User: A glutamate on my target, a CdiI immunity protein domain-containing protein from Curtobacterium, pairs with both an arginine and a lysine of my 64-residue minibinder. How does the rest of the binder sit?

Target: MEDEDFYREVIRRAPRTTSLLGVEFNLDWQFDWPDAESVLVQDLDDAPLRDNEVLQTELDYLLNVLGTDSSVDDFFTYIDSGLDPLAETGQTSRTWLIGLRDRAARNVRNGDPVERGQTGEVL

Starting binder: SEAEERKRARGIKKSLFSLASRSEEANDEARRRAEEIARNIDPADEIGRRYISMSFRLLDRLGY

The two are predicted to dock like this:
């Protein structure tokens, strides 16, 4: 029960990331998507800059409080994620999350040059 | 088609979770909407029943 209160707080602090991992990567996600990369293109690379900023902030929090692969695996189970990073990429779950955070951070840095003047990306 | 049904069902789950994550009051509203959707799902609609079940589990796990 104390562990459940912890994971509930994690969801509340990281709702956008939880939506990616538990809704886009739901237990049946492979019927909708050919691979995990396709989901990340939609939800990070093709998403507005603000979404990547939120994801980076949430992932910094997640990686701070989920310090081991076991804790990340338990979180994925708690939110009924269908994503298995080892099966998809050969990476351990925490390493995969680090990569996800770095992808969000890269997208924030690189932003669309045309949109740096607060068009599209902000709105 | 089965793909279109899954996309619709996933969209409902996404909408419910997005609402539910805003506050305790919004979680209560999302749960009420999920109950209404569940009542209107054709019992033979296996995809719809599975996704609404996943939605309830996630709303419970959010735990407001």
């Amino acid at each position: 029960m104390e562990d459940e209160d912890f994971y509930r707080e994690v969801i509340r602090r990281a709702p956008r990331t939880t939506s990616l991992l538990g809704v886009e990567f739901n237990l049946d996600w492979q019927f909708d998507w050919p691979d995990a990369e396709s989901v990340l293109v939609q939800d990070l690379d093709d998403a507005p800059l603000r979404d990547n900023e939120v994801l980076q902030t949430e992932l910094d929090y997640l990686l701070n409080v989920l310090g081991t692969d076991s804790s990340v695996d338990d979180f994925f189970t708690y939110i009924d994620s269908g994503l298995d990073p080892l099966a998809e990429t050969g990476q351990t779950s925490r390493t995969w999350l680090i990569g996800l955070r770095d992808r969000a951070a890269r997208n924030v840095r690189n932003g669309d040059p045309v949109e740096r003047g607060q068009t599209g990306e902000v709105l | 088609s089965e793909a279109e049904e899954r996309k619709r069902a996933r969209g409902i789950k996404k909408s419910l979770f997005s609402l539910a994550s805003r506050s305790e009051e919004a979680n209560d509203e999302a749960r009420r909407r999920a109950e209404e959707i569940a009542r209107n799902i054709d019992p033979a609609d296996e995809i719809g029943r599975r996704y609404i079940s996943m939605s309830f589990r996630l709303l419970d796990r959010l735990g407001y």

Expert: That glutamate is Glu24. Binder helix 1 meets it, along with target Asp32 and a patch around Ile11 and Val23. Helix 3 reaches target Asp28 and the stretch from Tyr78 to Asp80. These structures and every verdict come from computation, not measurement.

User: Binder Lys14, in helix 1, rests against target Val23 and forms a salt bridge with Glu24. Is Lys14→Thr likely to strengthen binding?

Expert: No, it is predicted to weaken it, and the mutant has no reliable placement. Threonine is short and uncharged, so losing the salt bridge is a likely cause.

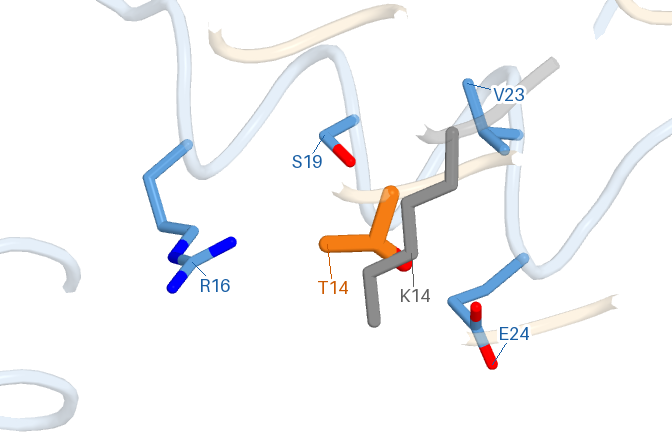
Lys14→Thr near target Val23 and Glu24, with the old side chain gray, the new one orange and target residues blue. Throughout, dashed lines are the polar contacts of just the one model drawn; the text goes by what most predictions agree on, which may be fewer bonds.

User: Glu46, in helix 3, makes no lasting target contact. Would ordering Glu46→Arg give me a better binder?

Expert: Yes, a far better one is predicted, so this becomes the baseline for further substitutions. Arg46 makes no lasting contact either, but binder Arg61 gains a salt bridge to target Asp80, while binder Arg10 loses its packing against target Asp32. Added positive charge may suit this acidic target.

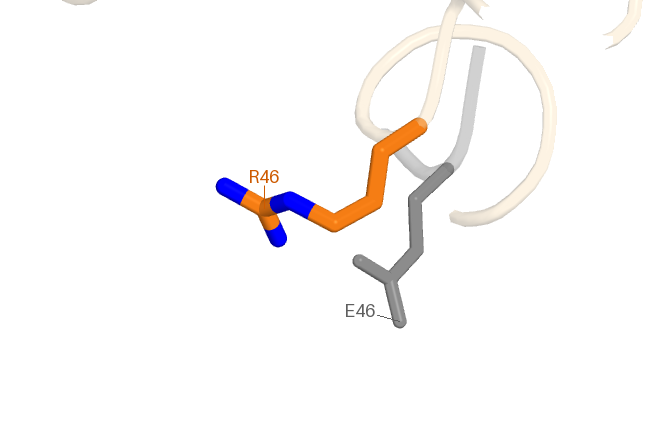
Glu46→Arg, with no target residue close enough to draw.

User: In helix 3, Arg57 pairs with target Asp80 and Leu58 leans on target Ile79. Would Arg57→Tyr with Leu58→Val leave binding unaffected?

Expert: No, predicted binding drops sharply, with no dependable bound arrangement. The lost charge, the shorter hydrophobic side chain or both could be responsible.

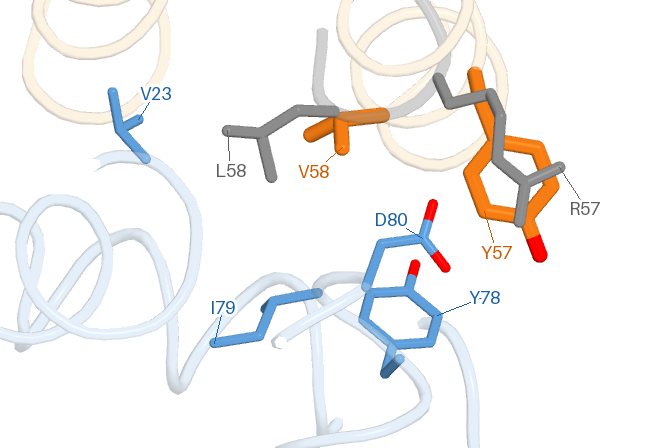
Arg57→Tyr and Leu58→Val laid onto the earlier pose, near target Ile79 and Asp80.

User: Tyr64, at the binder's tail, lies against target Arg12. Is Tyr64→Phe bad news for binding?

Expert: Yes, the prediction is worse. Phe64 still lies against Arg12, so the contacts don't explain why removing the hydroxyl hurts.

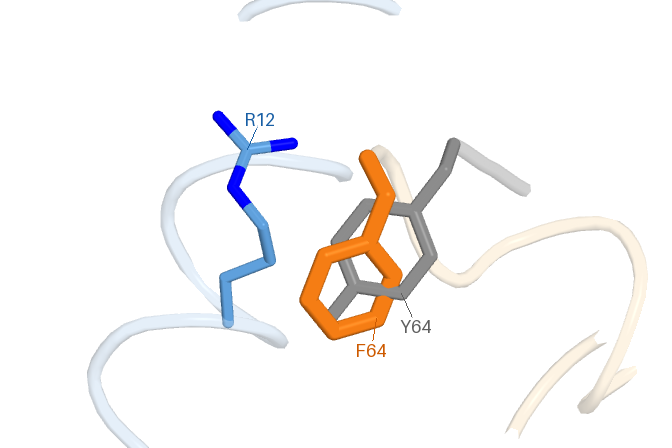
Tyr64→Phe beside target Arg12.

User: Arg6, in helix 1, touches target Phe31 and Asp32, while Arg50, in helix 3, packs and pairs with target Asp28. Does Arg6→Asn with Arg50→His reduce the binder's hold?

Expert: Yes, the modelled hold is much reduced, and the binder's position becomes uncertain. Both replacements are shorter and largely neutral, which probably suits these aspartates poorly, though neither can be singled out.

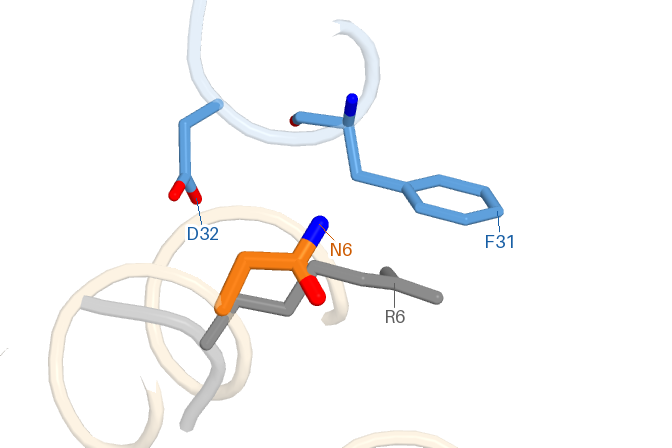
Arg6→Asn near target Phe31 and Asp32.

User: Ile41 sits in a binder loop without a stable target contact. Does the Ile41→Leu mutant bind more tightly than the baseline?

Expert: No, predicted binding is essentially unchanged. Leucine is similarly hydrophobic and makes no stable contact either. The baseline keeps Ile41.

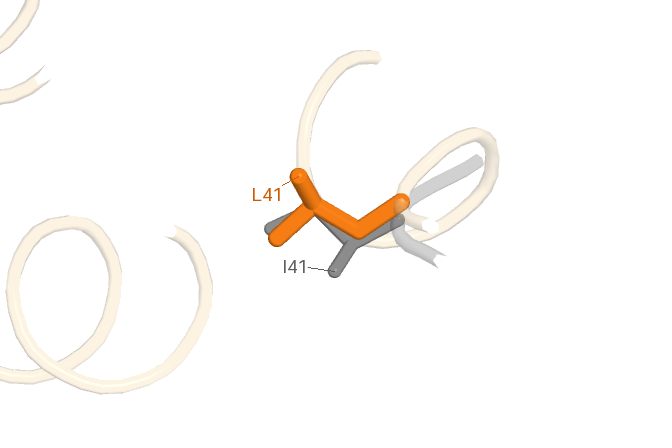
Ile41→Leu, with no target residue near enough to show.

User: Arg10, in helix 1, touches target Val23 and forms salt bridges with Glu24 and Asp32. Is Arg10→His likely to strengthen binding?

Expert: No, weaker binding is expected. The binder shifts, with His10 hydrogen bonding to target Glu24 and Asp43, and binder Arg6 moving from target Phe31 to Trp33. Histidine probably lacks the reach and charge to maintain the original pairing.

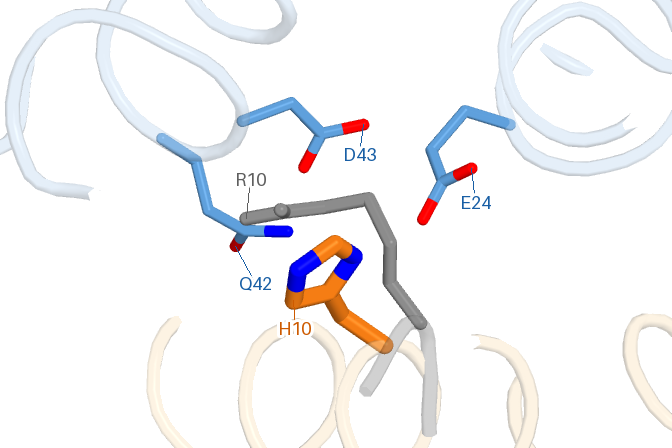
Arg10→His near target Glu24 and Asp43, with the old binder laid onto the new pose.

User: Leu62, in helix 3, sits against target Ile11. Would ordering Leu62→Phe give me a better binder?

Expert: No, a worse one is predicted. Phe62 still touches Ile11, and binder Arg6 even gains a salt bridge to target Asp28. The ring may fit less comfortably, but the contacts don't account for the loss.

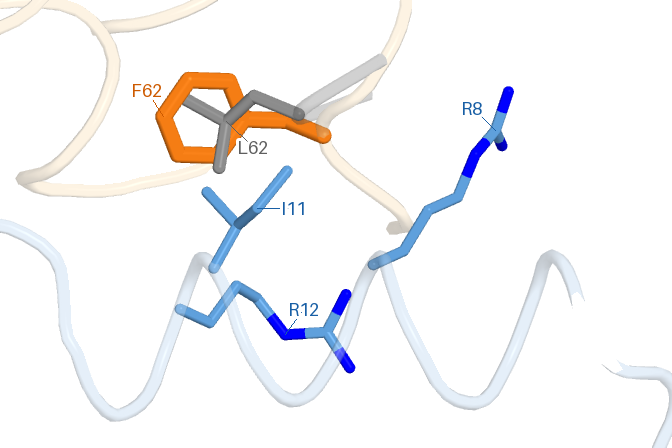
Leu62→Phe near target Arg8, Ile11 and Arg12.

User: Phe17, in helix 1, covers target Ile11, Pro15, Thr18 and Ser19. Would Phe17→Thr, together with Arg10→Ile at the position bridging target Glu24 and Asp32, leave binding unaffected?

Expert: No, computed binding falls steeply, and no convincing complex emerges. The mutant gives up both a broad hydrophobic surface and a positive charge, and either loss could matter.

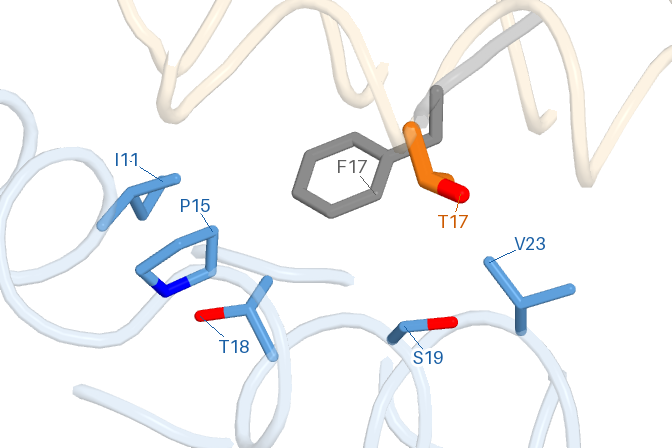
Phe17→Thr laid onto the earlier pose, near target Ile11, Pro15, Thr18 and Ser19.

User: Neither Asn27, in helix 2, nor the loop residue Ile41 consistently touches the target. Is Asn27→Tyr with Ile41→Leu bad news for binding?

Expert: No, it is predicted to be very good news, and both join Arg46 in the baseline. Neither new residue consistently touches the target. Binder Arg50 loses its packing against target Asp28, and binder Arg61 its bridge to target Asp80, so the contacts leave the gain unexplained. Since Ile41→Leu alone is neutral, Tyr27 probably matters, alone or with Leu41, perhaps by steadying the binder's fold.

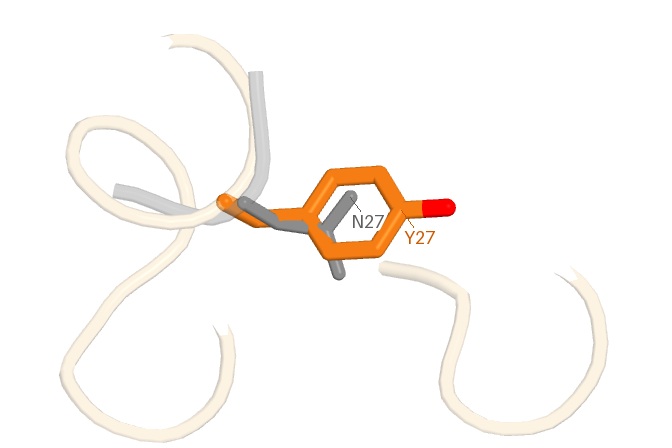
Asn27→Tyr, with no target residue within drawing range.

User: Lys13, in helix 1, hydrogen bonds to the backbone of target Gly22 and touches Val23. Does Lys13→Arg reduce the hold?

Expert: Yes, the predicted hold is greatly reduced. Arg13 keeps those contacts, but binder Arg10 loses its bridge to target Glu24, and binder Tyr51 leaves target Asn26. The bulkier tip may disturb its neighbours despite the unchanged charge.

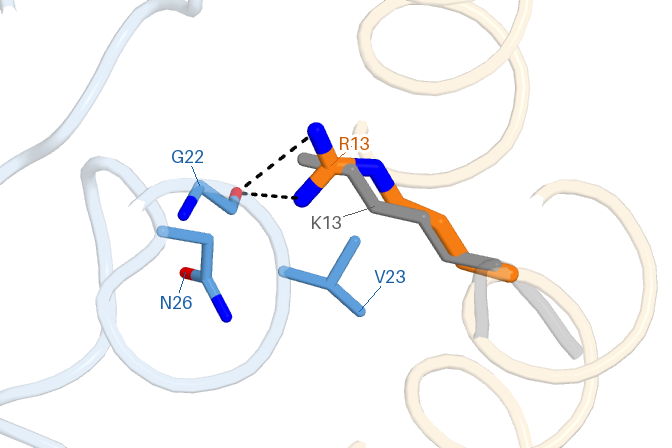
Lys13→Arg near target Gly22, Val23 and Asn26.

User: Binder Arg57 pairs with target Asp80, and binder Leu62 meets target Ile11. Does the mutant with Arg57→Lys and Leu62→Ile bind more tightly than the baseline?

Expert: No, modelled binding is far weaker. Lys57 keeps the salt bridge, while Ile62 leaves Ile11 and hydrogen bonds through its backbone to target Arg12. Lysine's smaller charged group or isoleucine's different branching could be the cost.

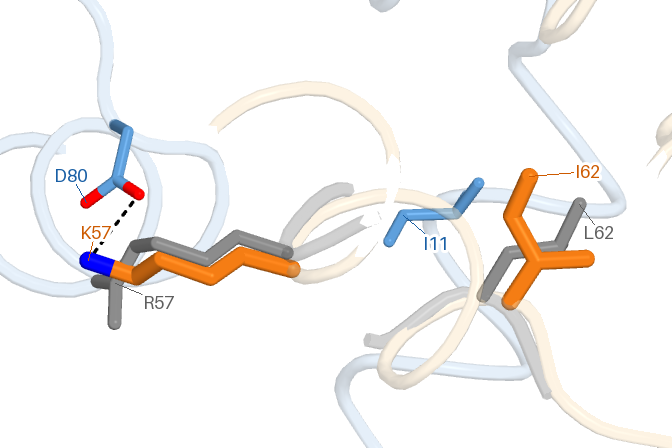
Leu62→Ile and Arg57→Lys near target Ile11 and Asp80.

User: Binder Arg10 pairs with target Glu24 and Asp32, while binder Lys14 shares Glu24 and touches target Val23. Is Arg10→Asn with Lys14→Asn likely to strengthen binding?

Expert: No, it is expected to weaken it greatly. The binder shifts, with Asn10 hydrogen bonding to target Asp43 and Asn14 to target Arg16, and binder Phe17 coming off target Ile11. Short, neutral amides apparently cannot replace the salt bridges that position helix 1.

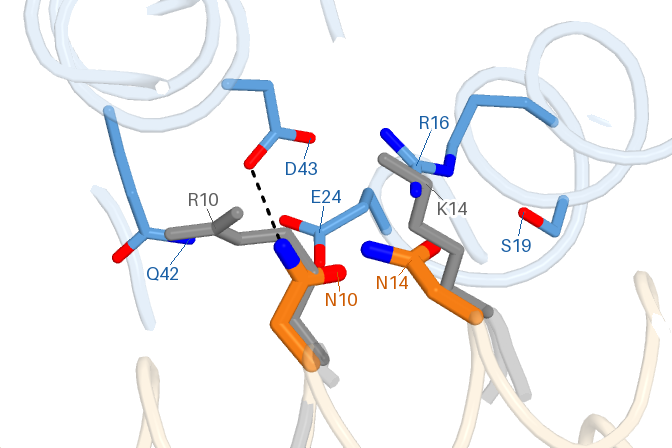
Arg10→Asn and Lys14→Asn near target Arg16, Glu24 and Asp43, with the old binder laid onto the new pose.

User: Binder Arg6 lies against target Phe31 and Asp32, and Tyr51, in helix 3, against target Asn26. Would ordering Arg6→Trp with Tyr51→Lys give me a better binder?

Expert: No, a far worse one is predicted, with no trustworthy placement. A rigid indole may fit poorly where flexible arginine lies, or lysine may fail to replace tyrosine's flat surface.

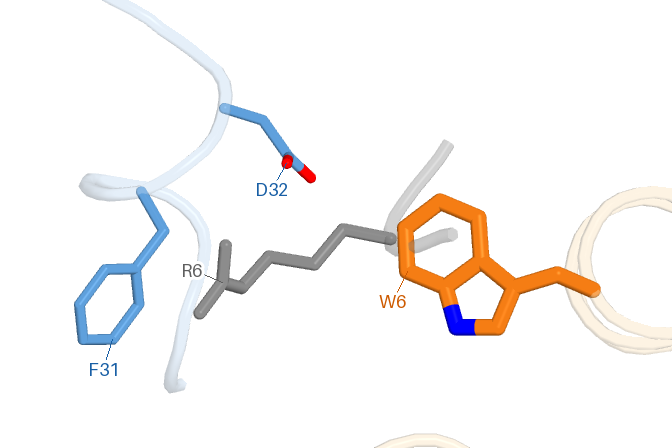
Arg6→Trp laid onto the earlier pose, near target Phe31 and Asp32.

User: Would Arg57→Gln, at the binder position paired with target Asp80, leave binding unaffected?

Expert: No, predicted binding drops a long way. Gln57 finds no lasting partner, the binder shifts, and its Arg10 loses the bridges to target Glu24 and Asp32. This suggests that the charge pair at Asp80 helps align the whole interface.

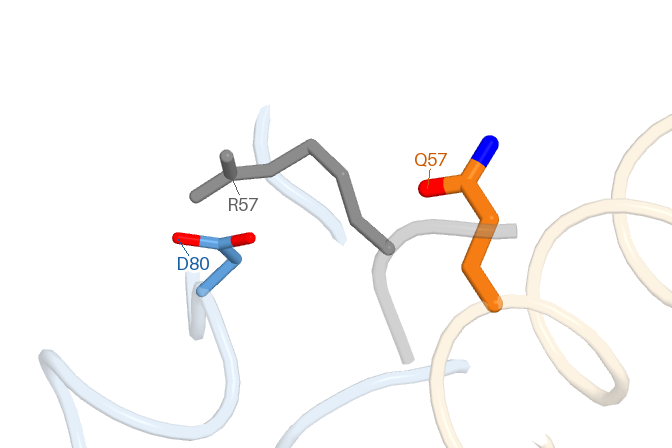
Arg57→Gln beside target Asp80.

User: Binder Leu58 nestles against target Ile79. Is Leu58→Val on its own bad news for binding?

Expert: Yes, the prediction is far worse, and the bound position is uncertain. Valine is shorter and less suited to a helix, so it may fail to reach Ile79. It could also explain the poor result alongside Arg57→Tyr, though that doesn't show the tyrosine is harmless.

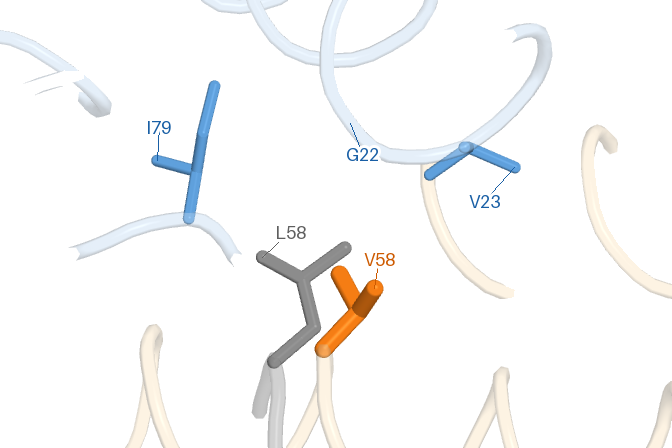
Leu58→Val near target Gly22, Val23 and Ile79.

User: Arg61, in helix 3, lies against target Tyr78, with hydrogen bonds involving each residue's backbone. Does Arg61→Glu reduce the hold?

Expert: Yes, the computed hold is much weaker. Glu61 still touches Tyr78, and its backbone bonds to target Arg8 and Tyr78, but the bond to Tyr78's backbone is gone. A negative charge near target Asp80 is probably unfavorable too.

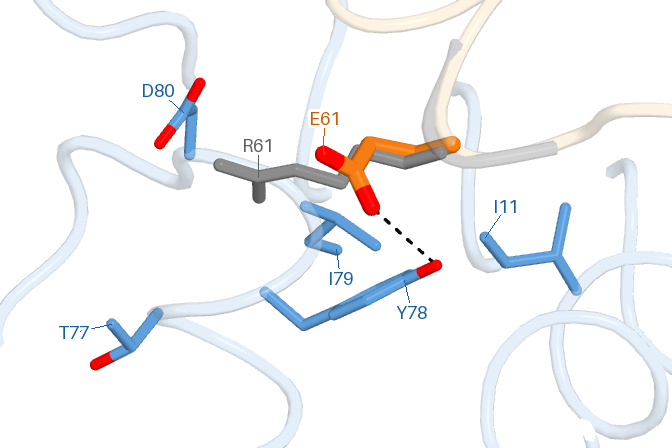
Arg61→Glu near target Tyr78, Ile79 and Asp80.

User: Which design comes out best, and what does this target want?

Expert: The best carries Asn27→Tyr, Ile41→Leu and Glu46→Arg. It is predicted to bind far better than the start, with a confidently modelled interface.

Final binder: SEAEERKRARGIKKSLFSLASRSEEAYDEARRRAEEIARNLDPADRIGRRYISMSFRLLDRLGY

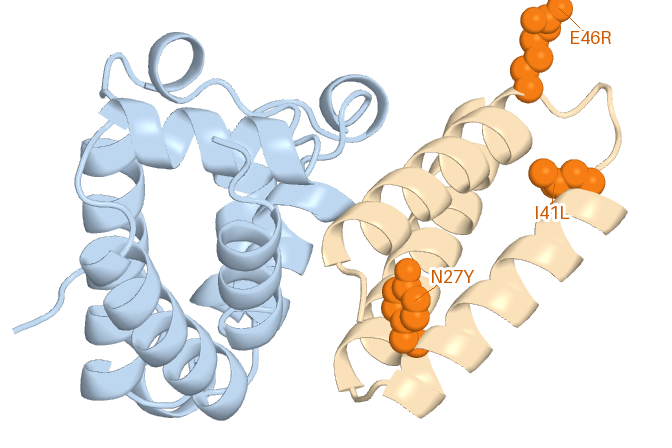
The whole final complex, with the target pale blue, the binder pale orange and its changed side chains Tyr27, Leu41 and Arg46 as orange spheres.

The predictions favor long, positive binder side chains facing the target's acids: Arg10 and Lys14 at Glu24, Arg10 also at Asp32, and Arg57 at Asp80. They also favor binder Arg61 against target Tyr78, Lys13 at target Gly22, Leu58 against target Ile79 and Leu62 against target Ile11, with tyrosine preferred over phenylalanine at the tail. Binder Arg6, Phe17, Arg50 and Tyr51 look worth keeping, though that evidence comes only from paired substitutions.

They argue against removing or reversing positive charge at the interface, reshaping those leucines, or assuming that a conservative swap such as Lys13→Arg is safe. The predicted gains come from positions with no lasting target contact, which favors preserving the binding face and exploring charge and packing around it.